Q: What surface does this minibinder cover? The target is an HD domain-containing protein from the Terrabacteria group.

Target: VPDSSLCKKATELVLELSPKFLFNHCLRTYKFGGLLAQREAMKFDPELFYLGAIFHDLGLTERCDHGHSFEVDSANAADEFLTHHGYPKEKIDIVREAIVLHTSVLAEEKQPEIALVHFGAGFDVGAFH

Starting binder: MRLSEYLKDPELRERYERLYEKGSSMFDKMMENGGNLSKSDKEEFLEIQQEADEFWDLVDKQQ

The two are predicted to dock like this:
């Protein structure tokens, strides 16, 4: 977890709302994406990447499922949290995009934080070799 | 090349192969549909994630 008050608060919220296996998946998304970034010498903002990773499946939870695609529901939940804590809009938009695109190959063409959430999430569930 | 080739425990290899089959199939479905999963597909995805959690826990214990 990045050394940031915002990331710690985000972690606490996601832990509270998520079953343990889903919370652990989000942590491993950050871990595996980070390992890829290290291997490929990718530069990234740890806070942006972490926020994308930790929130990306929140729409699968009972409390955050509002009937849209789970990526959109996750992104909306993240947006609400980040907006409430005064996070800059430009950064919120990056976190939203990482979440919305995390199941899309289009993420591979985006900035590192977006591509890394995509890779980490897929790798964890066996989607990549 | 593949993670399965790196795993020495036959039981872990079998678990990974099942996870890979299910996970890649579900991820392909999501990439085509943009995450608009039916209720039953969402339940299956959560089960896949639970299997992944169990698998990685076992990998950690084998270390």
């Amino acid at each position: 977890v990045p050394d940031s008050s915002l990331c710690k608060k985000a972690t606490e919220l996601v832990l509270e709302l998520s079953p343990k296996f889903l919370f652990n998946h989000c942590l491993r998304t950050y871990k595996f994406g980070g390992l890829l970034a290290q291997r490929e010498a990718m530069k990234f903002d740890p806070e942006l990447f972490y926020l994308g990773a930790i929130f990306h499946d929140l729409g699968l939870t009972e409390r955050c499922d509002h009937g849209h695609s789970f990526e959109v529901d996750s992104a909306n939940a993240a947006d609400e949290f980040l907006t409430h804590h005064g996070y800059p809009k430009e950064k919120i938009d990056i976190v939203r995009e990482a979440i919305v695109l995390h199941t899309s190959v289009l993420a591979e063409e985006k900035q590192p934080e977006i591509a890394l959430v995509h890779f980490g999430a897929g790798f964890d569930v066996g989607a990549f070799h | 090349m593949r993670l399965s080739e790196y795993l020495k425990d036959p039981e872990l290899r079998e678990r990974y192969e099942r996870l890979y089959e299910k996970g890649s199939s579900m991820f392909d479905k999501m990439m085509e549909n943009g995450g608009n999963l039916s209720k039953s597909d969402k339940e299956e995805f959560l089960e896949i994630q639970q299997e992944a959690d169990e698998f990685w826990d076992l990998v950690d214990k084998q270390q």

A: Two binder helices and their connecting loop cover a patch of target helices and loops. It includes the target's hydrophobic F21, L60, F70 and V125 and its charged R28, D65 and D124. Every structure and binding effect here is computed, a model's judgment of the interface rather than a measurement.

Q: The starting binder is our template. Would swapping Y to F at position 20 and D to R at 53 be expected to disrupt binding?

A: Yes, severely, by prediction, and no reliable pose emerges. In the template, Y20 hydrogen-bonds to the target's H129, while D53 pairs with its R28 and hydrogen-bonds to its N24. Arginine would face a like charge, a plausible cause.

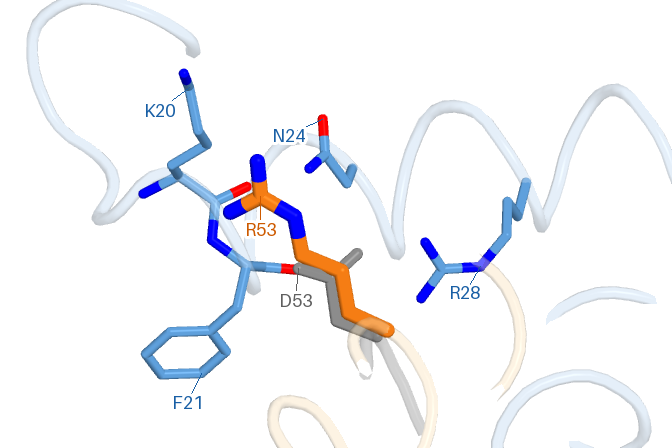
D to R at 53, overlaid on the template's pose near target N24 and R28, with the old side chain gray, the new orange and the target blue. In every panel, a dashed line is a polar contact in that particular model; the description keeps to bonds found in a majority of the models.

Q: Would L to K at 19, G to K at 35, Q to K at 49 and D to I at 53 be expected to raise or lower binding?

A: Most likely lower it greatly. The model cannot place this candidate with confidence. Isoleucine cannot keep the salt bridge to target R28, and lysine puts a charge where L19 lay against target V125.

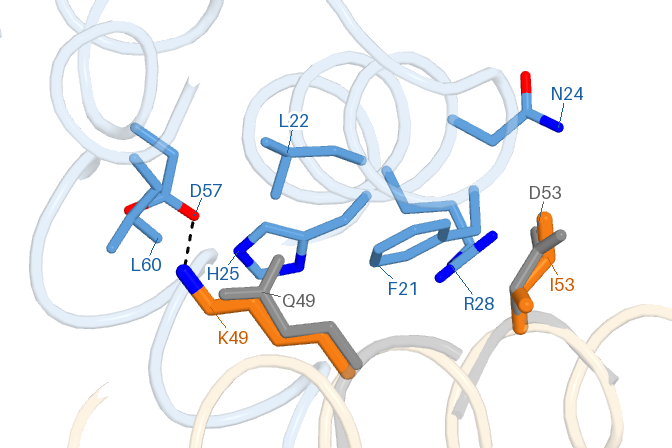
Q to K at 49 and D to I at 53, near target F21, R28 and D57.

Q: Weaker or stronger with G to M at 23 and Q to D at 49?

A: Much weaker, the model predicts, with no dependable pose. Q49 hydrogen-bonds to target D57, which aspartate may repel. Methionine may also crowd the target's V125 and A127, which glycine only grazes.

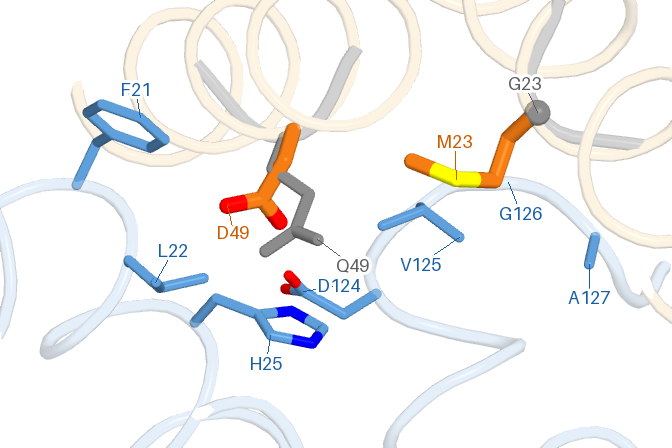
Q to D at 49 and G to M at 23, overlaid on the template's pose near target H25, V125 and A127.

Q: Would F to W at 27, L to F at 46, D to E at 53 and W to F at 56 disrupt modelled binding?

A: Yes, a large loss is predicted. W27 and F46 touch more of the target, and E53 keeps the salt bridge. But F56 loses tryptophan's hydrogen bonds to target D124 and its packing against F32 and F123, which may outweigh the additions.

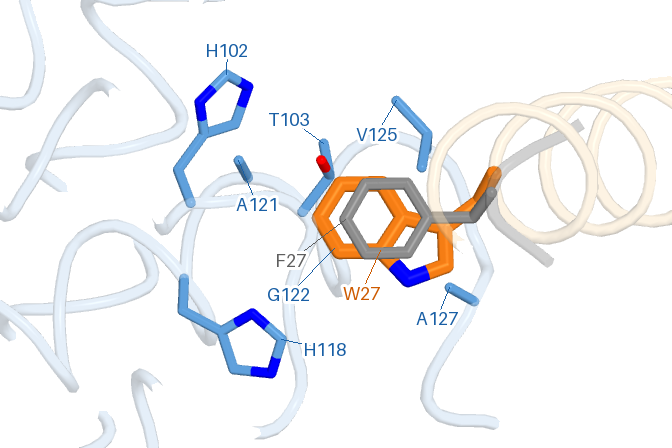
F to W at 27, near target T103, G122 and A127.

Q: Are F to L at 27, M to I at 30, K to R at 42 and Q to I at 49 predicted to raise or lower binding?

A: Raise it, most likely, so this candidate becomes the template. I49 gives up the bond to target D57 but adds L22 to its contacts with F21 and H25, a largely nonpolar pocket. R42 keeps the salt bridge to target D65 and gains L60 and a hydrogen bond to G59's backbone. L27 trades target G122 for F128, while I30 keeps methionine's partners. No single swap can be credited.

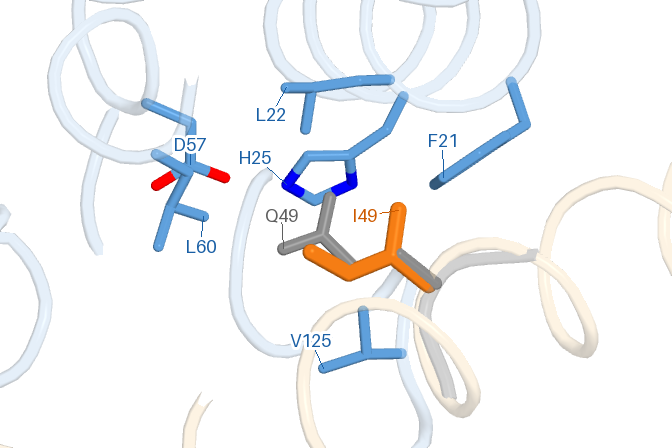
Q to I at 49, near target F21, L22 and H25.

Q: Weaker or stronger with Y to P at 20, S to N at 24, L to E at 37 and W to I at 56?

A: Far weaker in the prediction, with no trustworthy pose. Proline may distort the first helix, glutamate replaces a leucine resting on target F70, and isoleucine cannot hydrogen-bond to target D124.

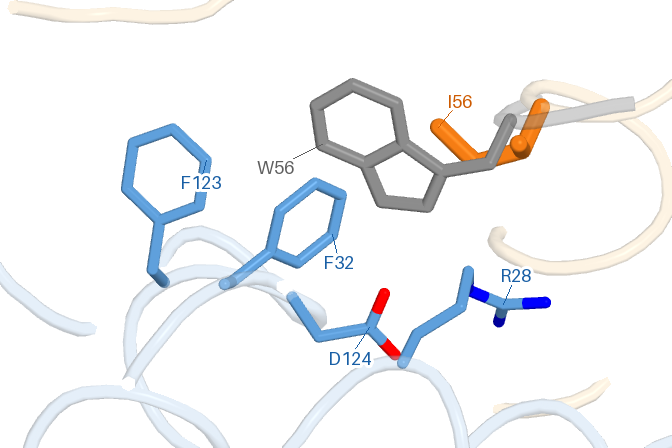
W to I at 56, near target R28, F32, F123 and D124.

Q: Would L to V at 19 and G to A at 34 be expected to disrupt binding?

A: No, predicted binding looks undisturbed. Valine still meets target V125, and alanine, like glycine, only brushes target S69 and E71. With no clear gain, the template stays.

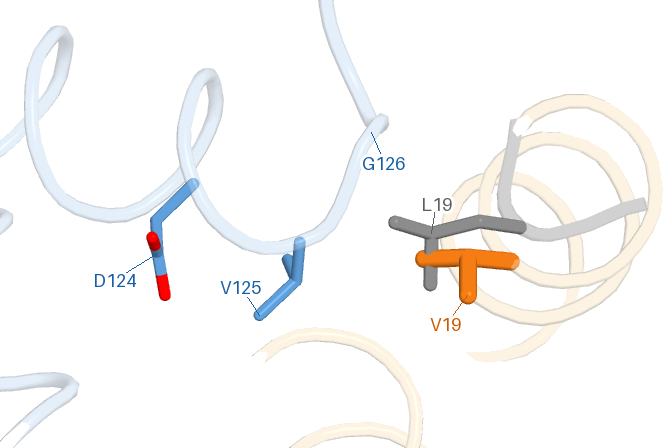
L to V at 19, near target V125.

Q: Would I to L at 30, L to V at 46, I to V at 48 and D to W at 53 raise or lower predicted binding?

A: Probably lower it sharply. W53 still touches the target's F21 and N24 but loses the salt bridge and hydrogen bond, so bulk seems a poor substitute for charge. The shorter V46 also stops reaching target L60.

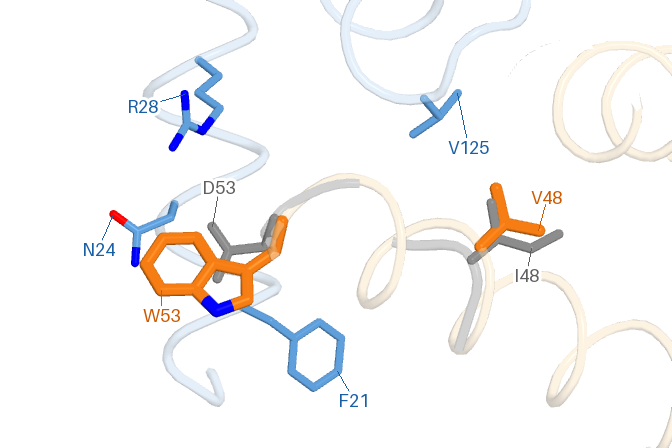
D to W at 53 and I to V at 48, near target N24, R28 and V125.

Q: Weaker or stronger with Y to F at 20, I to M at 30, L to M at 37 and I to P at 49?

A: Much weaker, as modelled. P49 keeps isoleucine's partners, but proline may strain the second helix. M30 loses target T103, and the binder's loop loses its hydrogen bonds to target S69 and F70.

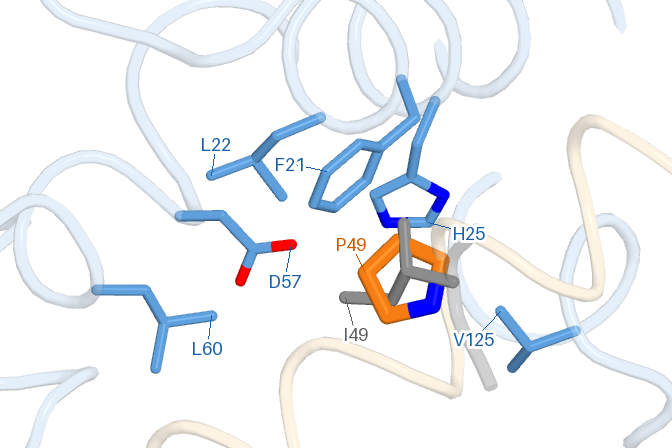
I to P at 49, near target F21, L22 and H25.

Q: Would L to K at 19, G to S at 23, L to K at 27 and R to D at 42 disrupt computed binding?

A: Yes, a drop is predicted. D42 loses arginine's links to target G59 and D65, and both lysines make only faint contact where leucines sat snugly. A new hydrogen bond from S23 to target V125's backbone apparently cannot compensate.

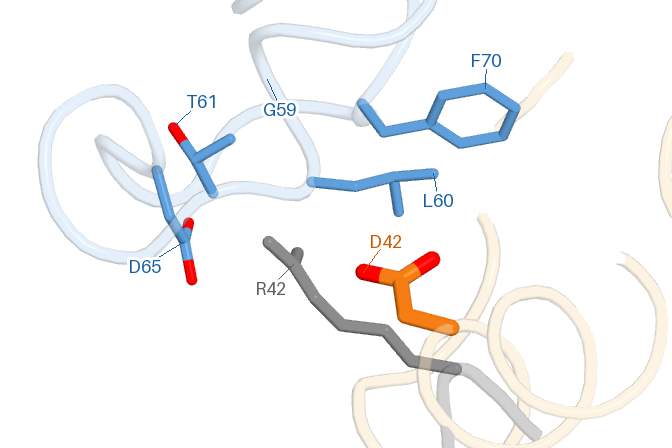
R to D at 42, near target G59, L60 and D65.

Q: Are I to E at 30, G to A at 34, F to L at 45 and D to G at 53 expected to raise or lower binding?

A: Lower it steeply, most likely. E30 sits near the like charge of target E71, and G53 loses aspartate's bonds to target N24 and R28. L45 keeps phenylalanine's partners, and A34 appeared harmless earlier.

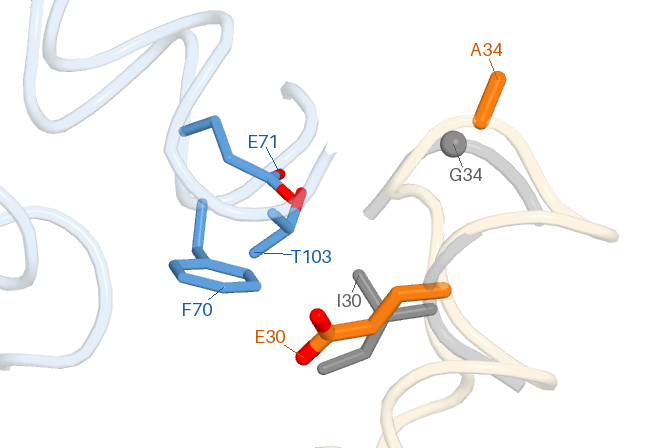
I to E at 30 and G to A at 34, near target F70, E71 and T103.

Q: Weaker or stronger with G to K at 23, L to E at 37, F to Y at 45 and I to A at 48?

A: Far weaker is the prediction. Y45 keeps target L60 and F70, but E37 nearly leaves F70 and A48 has no consistent contact. K23 reaches target V125 while L19 loses it, perhaps displaced by the longer side chain.

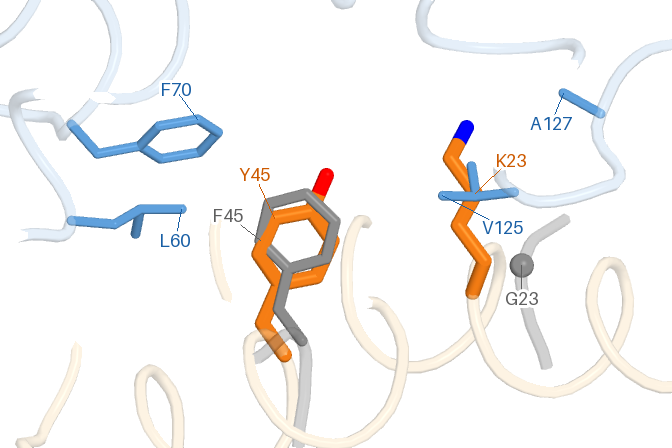
F to Y at 45 and G to K at 23, near target L60, F70 and V125.

Q: Would L to T at 27, I to N at 30, I to W at 49 and W to N at 56 be expected to disrupt binding?

A: Yes, heavily, the model suggests, and it finds no convincing pose. Three hydrophobic contact residues become polar, and tryptophan may be too large for isoleucine's place against target F21, L22 and H25.

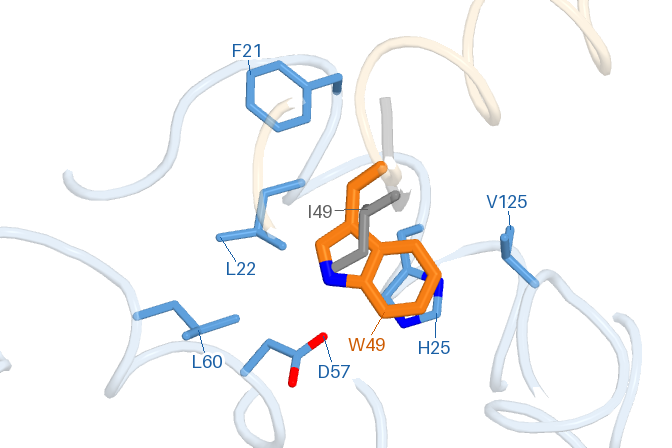
I to W at 49, near target F21, L22 and H25.

Q: Would F to W at 45 and W to L at 56 be predicted to raise or lower binding?

A: Lower it, most likely. L56 keeps target R28 and F32 but loses F123 and, lacking tryptophan's ring NH, the bonds to D124. W45 reaches target V125, while the binder's L19 and A52 lose it.

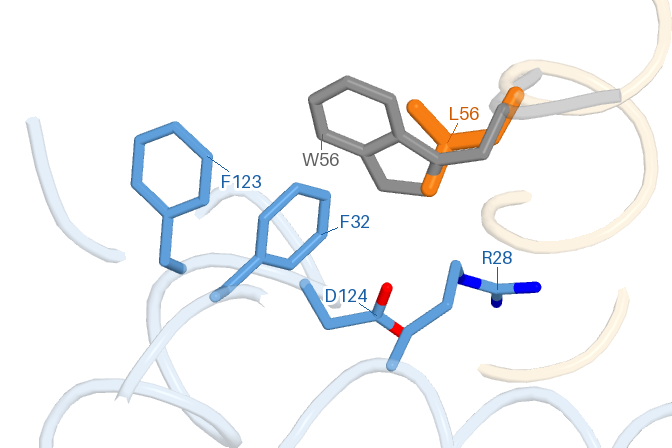
W to L at 56, near target R28, F32, F123 and D124.

Q: Weaker or stronger with Y to H at 20 and M to R at 31?

A: Stronger, by prediction, making this the new template. H20 exchanges tyrosine's contacts with target A127 and H129 for a hydrogen bond to G126's backbone. R31 bonds to the backbone of target T103, which methionine hardly reached. Exposed loop backbone suits such polar partners, though either swap could be responsible. The binder's L37 loses target F70.

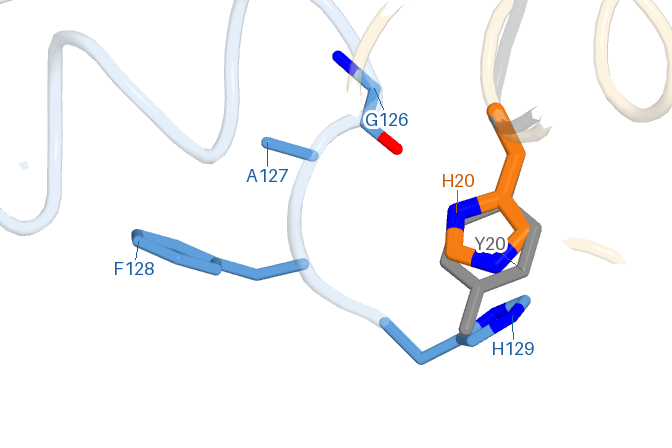
Y to H at 20, near target G126, A127 and H129.

Q: Would S to M at 24 and I to Y at 30 disrupt modelled binding?

A: Yes, a large decline is predicted. Y30 gains a hydrogen bond to target E71 but loses T103, and M24 takes up target A127 as L27 leaves it. The binder's loop also loses its bonds to target S69 and F70, suggesting the bulkier residues shift the fit.

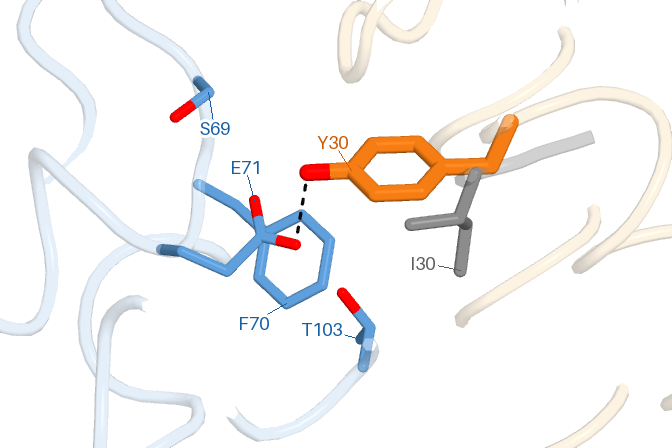
I to Y at 30, near target F70, E71 and T103.

Q: Which design comes out best?

A: The template carrying H20, L27, I30, R31, R42 and I49. It has a confidently modelled interface and is predicted to bind far better than the starting binder.

Final binder: MRLSEYLKDPELRERYERLHEKGSSMLDKIRENGGNLSKSDREEFLEIIQEADEFWDLVDKQQ

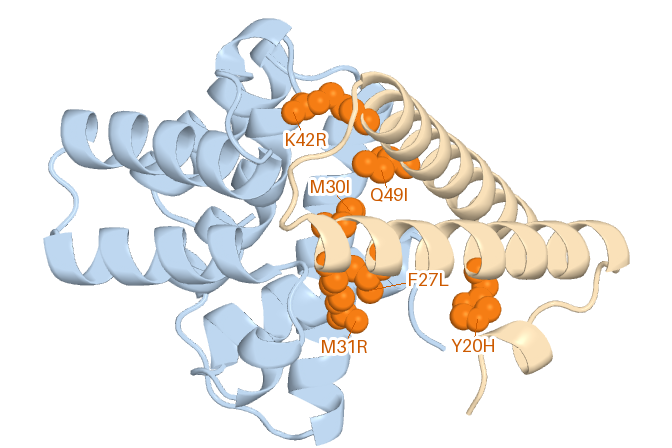
The final complex, with the target pale blue, the binder pale orange and side chains differing from the start as orange spheres.

Q: What does this target want from a binder?

A: The predictions favor aspartate at binder position 53, facing target N24 and R28, and tryptophan at 56, bonding to target D124. Every candidate replacing either fares worse, though always with other swaps present.

They also favor hydrophobic side chains across the rest of the patch: I49 and L46 on target F21, F45 on L60 and F70, L27 and I30 around T103, and leucine or valine at 19 on V125. Along the target's loops, they favor hydrogen-bond donors: histidine at 20 and arginines at 31 and 42, with R42 also pairing with target D65.

They argue against like charges near the target's R28, D57, D65 or E71, prolines within the helices, and charged residues on hydrophobic contacts. Extra bulk that adds contacts while displacing existing ones also looks unfavorable.